# Shaping an antibody interface on HypC

The antibody Fv studied here covers a surface of strands and helices on HypC, a hydrogenase maturation factor from *Helicobacter hepaticus*. A largely hydrophobic turn between two strands lies at the center, with charged side chains around it.

Target: MCLAIPSKVVEIKDNNMAVVDTLGVSREASLDLLNESVNIGDWVLLHIGYVMSKIDEESARESLRLYEQILQSMQEEENERIEANK

Starting design: VH: EVQLVESGGGLVQPGGSLRLSCAASGFDSDFIRDNWVRQAPGKGLEWVGEIYSKDYGYTTHYAESVKGRFTISRDDSKNSLYLQMNSLKTEDTAVYYCARGGYPPSDDSFGEKTIYPWGQGTTVTVSS VL: DIVMTQTPLSLSVTPGQPASISCKSSQSLLFIFGAQMLNWVLQKPGQSPQRLIYEASNRDSGVPDRFSGSGSGTDFTLKISRVEAEDVGVYYCMQNLLNGTFGQGTKLEIK

All structures and outcomes are computed, not measured, with each effect judged by comparing predicted interfaces. Numbering is sequential along each chain. Binder residues are labeled heavy or light, and all others belong to the target.

Initially, heavy Y56 in CDR-H2 lies against target T22, L23, W43 and L64, hydrogen bonding to the D21 side chain and the backbone of D21 and L23. Light F31, I32 and F33 in CDR-L1 cover the neighboring hydrophobic surface. Salt bridges join heavy D55 to target K8 and light E55 to target R27.

## Around the central turn

Step 1 combines heavy P104N, D107N and F110Y with light F31L. Predicted binding is weaker, so the starting sequence remains the working design. Light F31 rests on target L23, V25 and L71, whereas the smaller leucine contacts Y67 instead. The mutated heavy positions, all in CDR-H3, have little contact before or after, making lost aromatic packing a plausible cause.

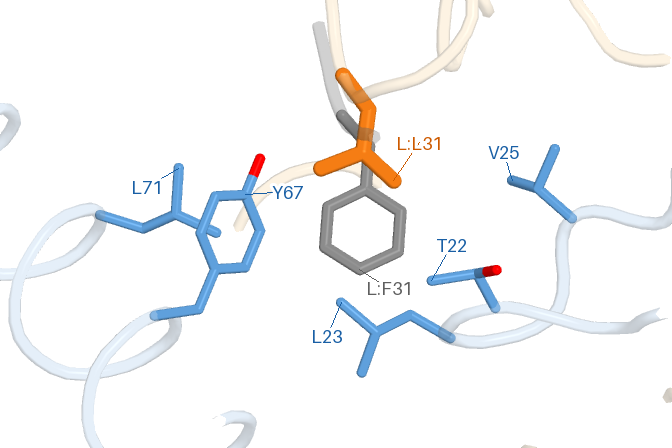
Light F31L near target T22, L23, V25, Y67 and L71, with the old side chain gray, the new one orange and target residues blue. Here and below, any dashes link polar atoms that lie close in one sampled model; only those that persist from model to model count as bonds in the text.

Step 2 makes heavy Y56H with light Q27Y, F31I and I32Y. Predicted binding is far weaker, and the set is dropped. The original residues supply the tyrosine's hydrogen bonds, a hydrogen bond to target Q75 and much of the packing around the turn. The mutant cannot be placed reliably, so its contacts are unknown.

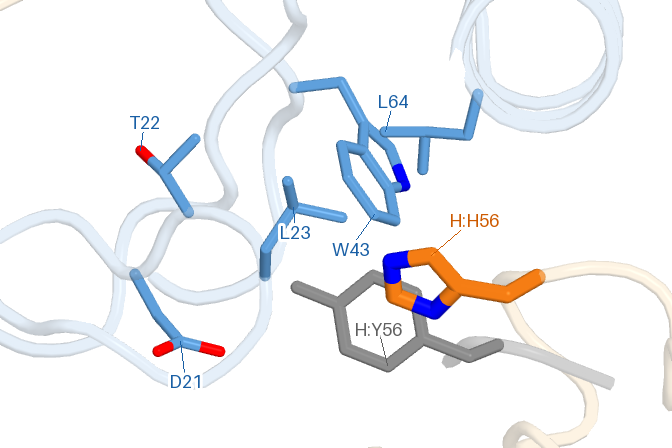
Heavy Y56H with target D21, T22, L23, W43 and L64.

Step 3 pairs heavy Y56K with heavy F110E. Modelled binding weakens sharply, leaving no dependable pose, and neither is kept. Heavy F110 only grazes target K13 and E28, so suspicion falls on heavy Y56K, which puts a flexible, charged chain where a ring fits among nonpolar groups.

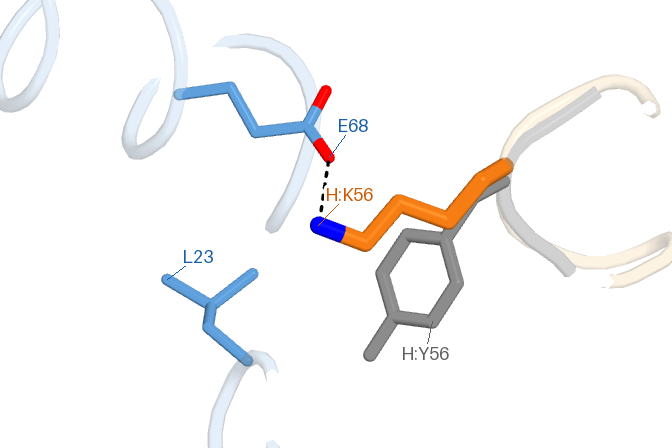
Heavy Y56K with target L23 and E68, the old binder overlaid on the new pose.

## CDR-L1 and the hydrophobic patch

Step 4 tries heavy P105K and light F33L. Predicted binding is about the same, and the working design stands. Leucine retains the packing against target R27 and L46 and the backbone hydrogen bond to R27, but gives up T22 and V25. The pose shifts, bringing heavy Y103 to target D21 and S26, which may compensate. Heavy position 105 has no lasting contact either way.

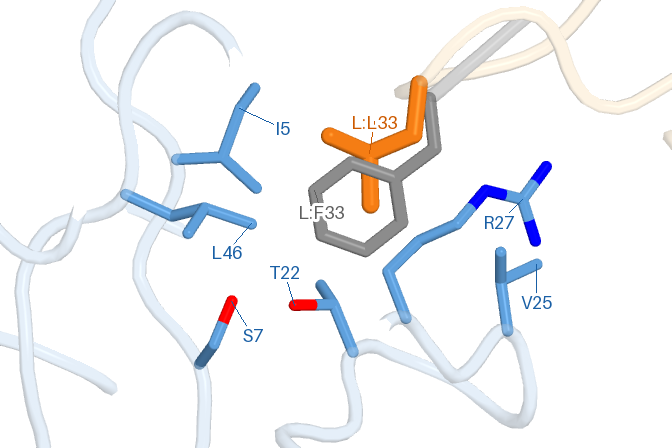
Light F33L among target T22, V25, R27 and L46.

Step 5 introduces light F31Y and A35L, with essentially no change in predicted binding. The added hydroxyl hydrogen bonds to the target L23 backbone, and leucine meets V25 as alanine does. However, the pose moves and CDR-H2 loses hydrogen bonds to target D21 and R61, possibly cancelling the gain. Neither mutation is retained.

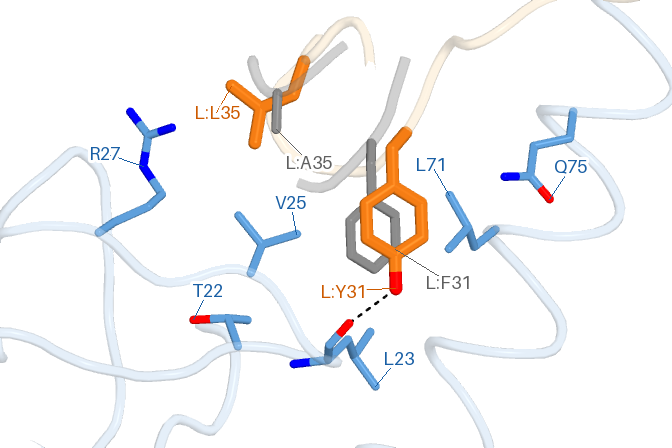
Light F31Y and A35L beside target L23, V25, R27 and L71.

Step 6 combines light I32P and F33L. Predicted binding is stronger, and both enter the working design. Proline keeps target I5 and exchanges T22 for Y67, while leucine holds R27 but covers less than phenylalanine. Proline restricts the backbone and may steady the loop in a useful shape. The neutral result with light F33L in step 4 points toward the proline, without isolating it.

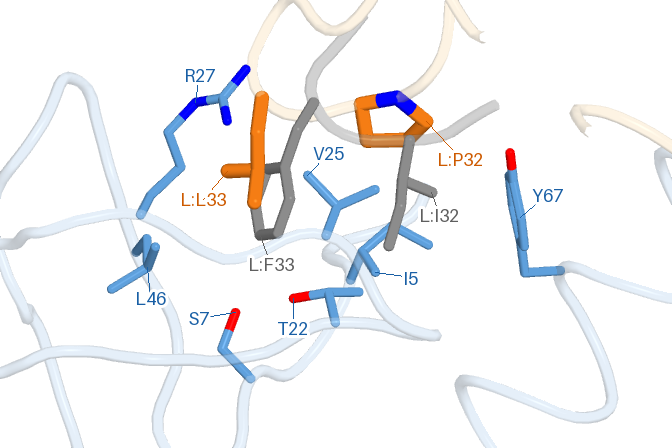
Light I32P and F33L with target I5, T22, V25, R27, L46 and Y67.

## CDR-H2 and CDR-H3

Step 7 makes heavy Y52R, S109G, F110V and Y116F. Predicted binding holds level, so none is adopted. Arginine preserves the tyrosine's contact with target L23 and adds a salt bridge to E68, while the CDR-H3 positions hardly engage. Losses nearby may offset the bridge, including the hydrogen bond from heavy Y56 to the target D21 side chain.

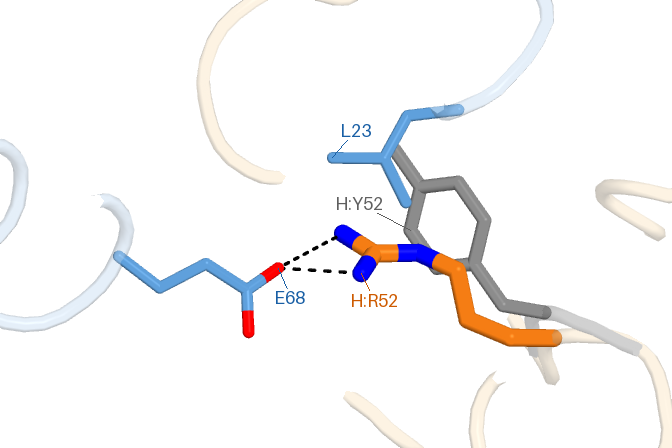
Heavy Y52R with target L23 and E68.

Step 8 tests heavy F110V and E112G. Expected binding is about the same, and the working design is unchanged. The phenylalanine only brushes target S26, and neither the glutamate nor the replacements make a steady contact. These side chains appear to contribute little.

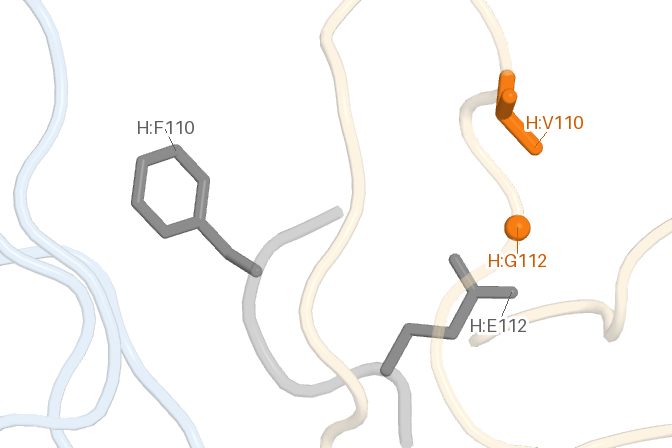
Heavy F110V and E112G, the old binder overlaid on the new pose, with no target residue near enough to draw.

## Polar contacts beside the turn

Step 9 brings in light A35Y and E55L. Predicted binding is far weaker, and both are discarded. Tyrosine may be too bulky where alanine sits against target V25, and leucine cannot reproduce the glutamate's salt bridge to R27. Without a trustworthy pose, neither explanation can be checked.

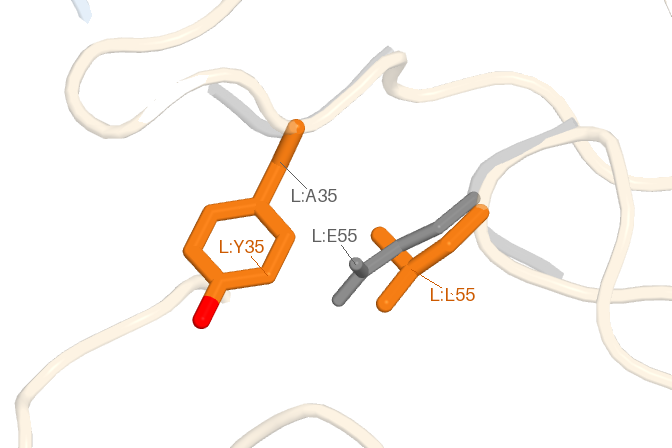
Light A35Y and E55L, the old binder overlaid on the new pose, with no target residue within drawing range.

Step 10 pairs heavy Y56D with light E55Y. Computed binding is much weaker, the placement is uncertain, and the pair is dropped. Aspartate lacks the ring that meets target W43 and L64 and would bring negative charge near D21. The light mutation also removes the charge facing target R27, so either could contribute.

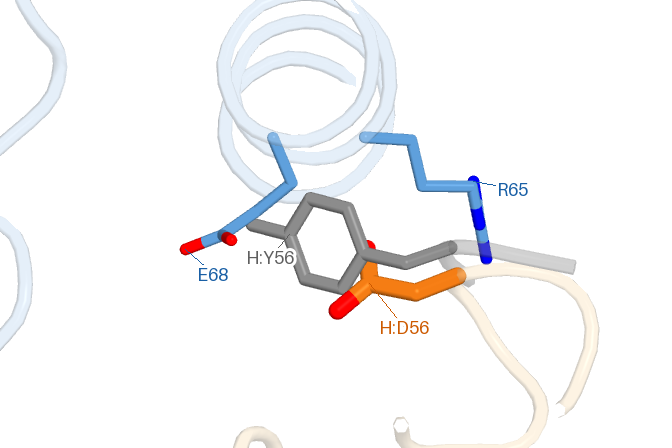
Heavy Y56D with target R65 and E68, the old binder overlaid on the new pose.

## Between the turn and the helix

Step 11 combines heavy Y52R, S109G and T114N with light N99V. Predicted binding strengthens, and all four are carried forward. Arginine again keeps target L23 and pairs with E68, suiting a site that is partly nonpolar and partly acidic. Heavy N114 skims target G24, and the other two positions make no steady contact. Elsewhere, heavy I32 gains target L23 and light Q27 bonds to the target Q75 backbone. Since step 7 forms the same bridge without benefit, arginine alone cannot take the credit.

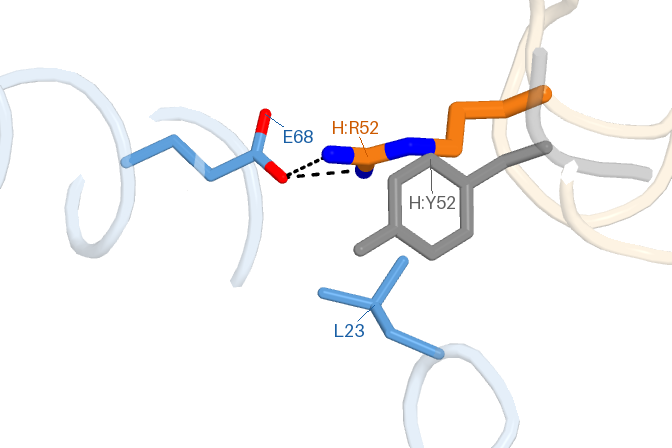
Heavy Y52R beside target L23 and E68.

Step 12 applies light P32I and L33F, restoring the starting residues. Predicted binding is weaker, so the reversal is not kept. Isoleucine adds target T22 and phenylalanine adds L46, although light Q27 and F31 lose some contacts. The richer local packing does not explain the decline, which fits the idea that proline helps through loop shape.

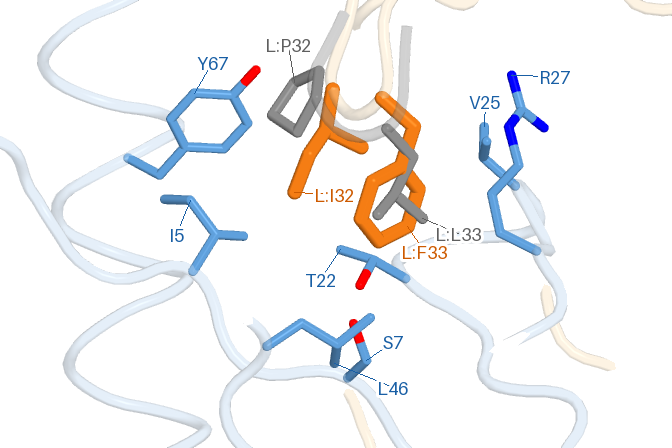
Light P32I and L33F with target I5, T22, V25, R27, L46 and Y67.

Step 13 makes heavy Y56R and F110I with light F31M and P32V. Modelled binding is far weaker, and the set is rejected. No reliable complex emerges. The mutations remove rings from both chains at target L23, the phenylalanine now touching V10, and the proline against I5 and Y67, so several causes are possible.

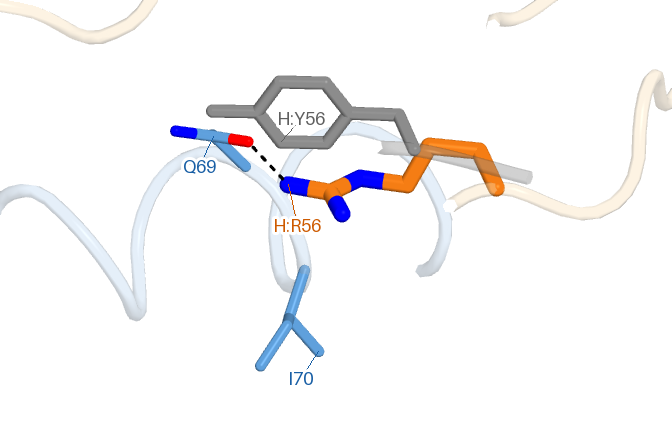
Heavy Y56R with target Q69 and I70, the old binder overlaid on the new pose.

Step 14 tries heavy K54S, Y56R and F110I with light P32V. Predicted binding again falls steeply, with no settled pose, and nothing is kept. Leaving light F31 intact therefore does not rescue this combination. Heavy K54 meets target R61 through a backbone hydrogen bond that serine could in principle preserve, which directs suspicion to the shared mutations, particularly heavy Y56R.

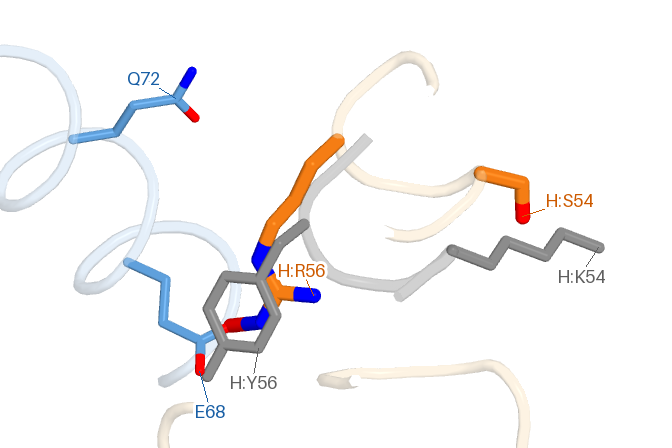
Heavy K54S and Y56R with target E68 and Q72, the old binder overlaid on the new pose.

Step 15 introduces heavy K54Q and F110S with light A35D and L97W. Predicted binding is far weaker, and the working design stays. Locally, much looks favorable: glutamine keeps the backbone bond to target R61, aspartate adds a salt bridge to R27, and tryptophan extends from L71 to M74. However, serine loses target V10, and heavy I32, heavy R52 and light F31 each lose packing at the turn. New outer contacts may be a poor exchange for central ones.

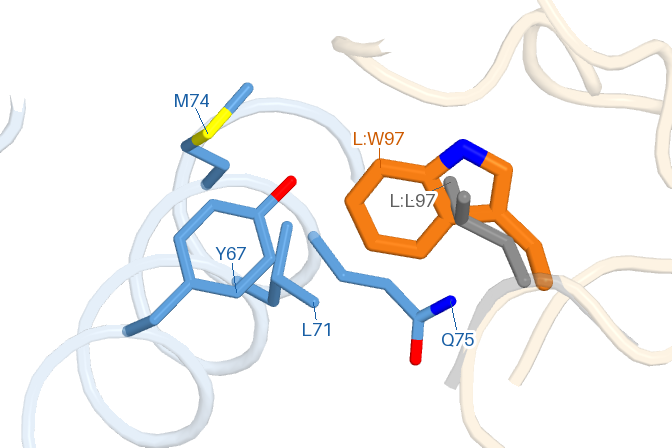
Light L97W with target Y67, L71, M74 and Q75.

Step 16 pairs heavy R52L with light Q36N. The result is much weaker predicted binding, and both are set aside. Leucine, shorter and uncharged, loses the salt bridge to target E68 and scarcely reaches L23. Light position 36 has no steady contact in either form. Tyrosine and arginine both reach target L23, so length may matter alongside charge.

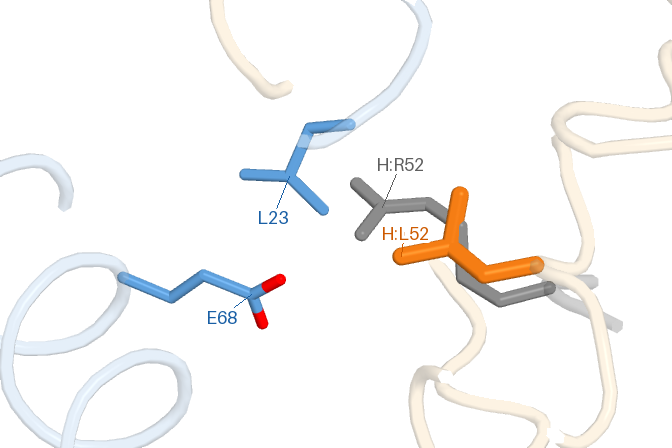
Heavy R52L with target L23 and E68.

Step 17 tests heavy Y56M and N114F. Predicted binding weakens greatly, and neither is adopted. Methionine still lies against target W43 and L64 but loses the hydrogen bonds to D21 and L23, along with L23 packing. At heavy position 114, only a faint touch on target G24 disappears. This suggests that hydrophobic bulk alone cannot replace the tyrosine.

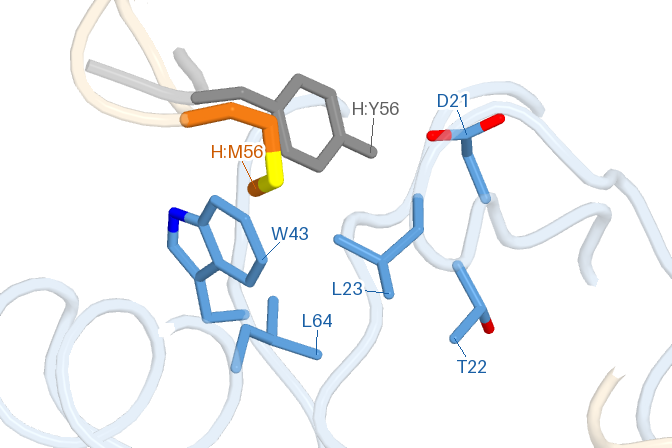
Heavy Y56M among target D21, T22, L23, W43 and L64.

## The flanks of the interface

Step 18 combines heavy D28T and I32P with light P32V and N96D. Computed binding is weaker, and the set is dropped. Heavy P32 loses the isoleucine's packing on target L23. Light V32 keeps target I5 and Y67 and adds T22 and V25, but lacks proline's backbone constraint. Either loss could matter, while the other two positions show no steady contact before or after.

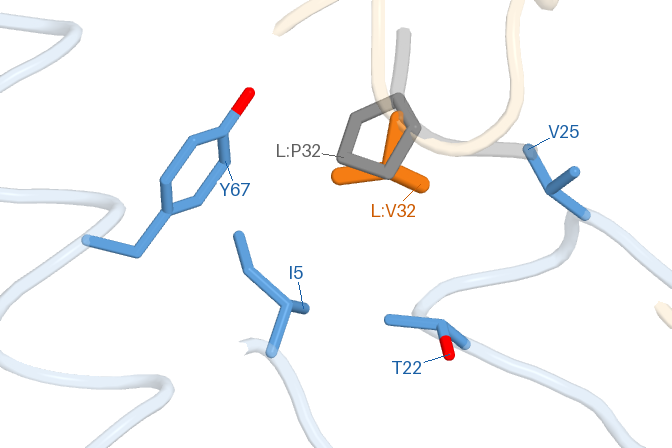
Light P32V with target I5, T22, V25 and Y67.

Step 19 makes heavy D55E and light L33F. Predicted binding is slightly stronger, and both are kept. The longer glutamate preserves the salt bridge to target K8 and the backbone bond to R61, without the aspartate's close approach to negatively charged E57. Phenylalanine gains target I5 and L46 but gives up V25 and the backbone bond to R27. Light E55 also loses its salt bridge. Reduced repulsion or the new packing may narrowly outweigh these losses.

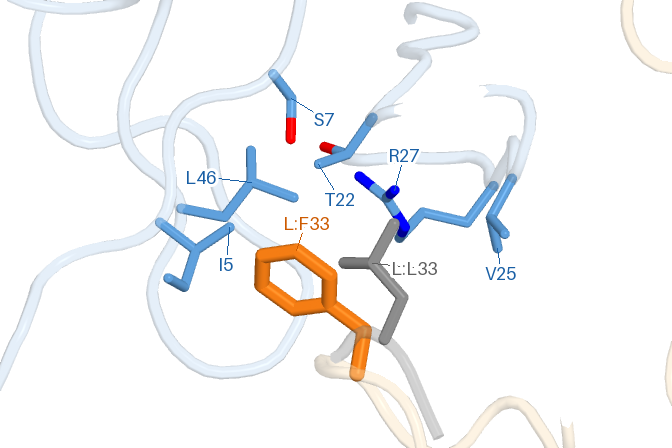
Light L33F with target I5, V25, R27 and L46.

## The whole interface

The best design overall carries heavy Y52R, D55E, S109G and T114N with light I32P and N99V, and its predicted binding is far stronger than the starting design's.

Final design: VH: EVQLVESGGGLVQPGGSLRLSCAASGFDSDFIRDNWVRQAPGKGLEWVGEIRSKEYGYTTHYAESVKGRFTISRDDSKNSLYLQMNSLKTEDTAVYYCARGGYPPSDDGFGEKNIYPWGQGTTVTVSS VL: DIVMTQTPLSLSVTPGQPASISCKSSQSLLFPFGAQMLNWVLQKPGQSPQRLIYEASNRDSGVPDRFSGSGSGTDFTLKISRVEAEDVGVYYCMQNLLVGTFGQGTKLEIK

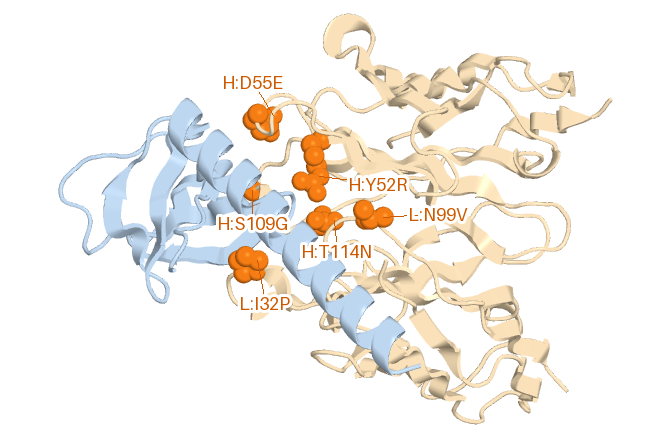
The final complex, with the target pale blue, the binder pale orange and side chains that differ from the start as orange spheres.

The predictions favor a binder that holds the target turn from D21 to V25 with both chains. Heavy position 56 appears to need tyrosine's combination of ring packing and hydrogen bonding. Every variant replacing it has far weaker predicted binding, although each carries other mutations too. On the light chain, the favored pattern is an aromatic ring at 31, proline at 32 against target I5 and Y67, and leucine or phenylalanine at 33 against target R27.

Around that center, the predictions favor a long side chain at heavy 52, with arginine able to pair with target E68, and an acidic one at heavy 55 facing target K8. Light E55 is prudent to retain, although its salt bridge seems dispensable. The CDR-H3 positions tested offer little direct contact.

Avoid charged or purely hydrophobic replacements for heavy Y56, leucine at heavy 52, and combinations that gain outer contacts while loosening the hold on target T22 and L23.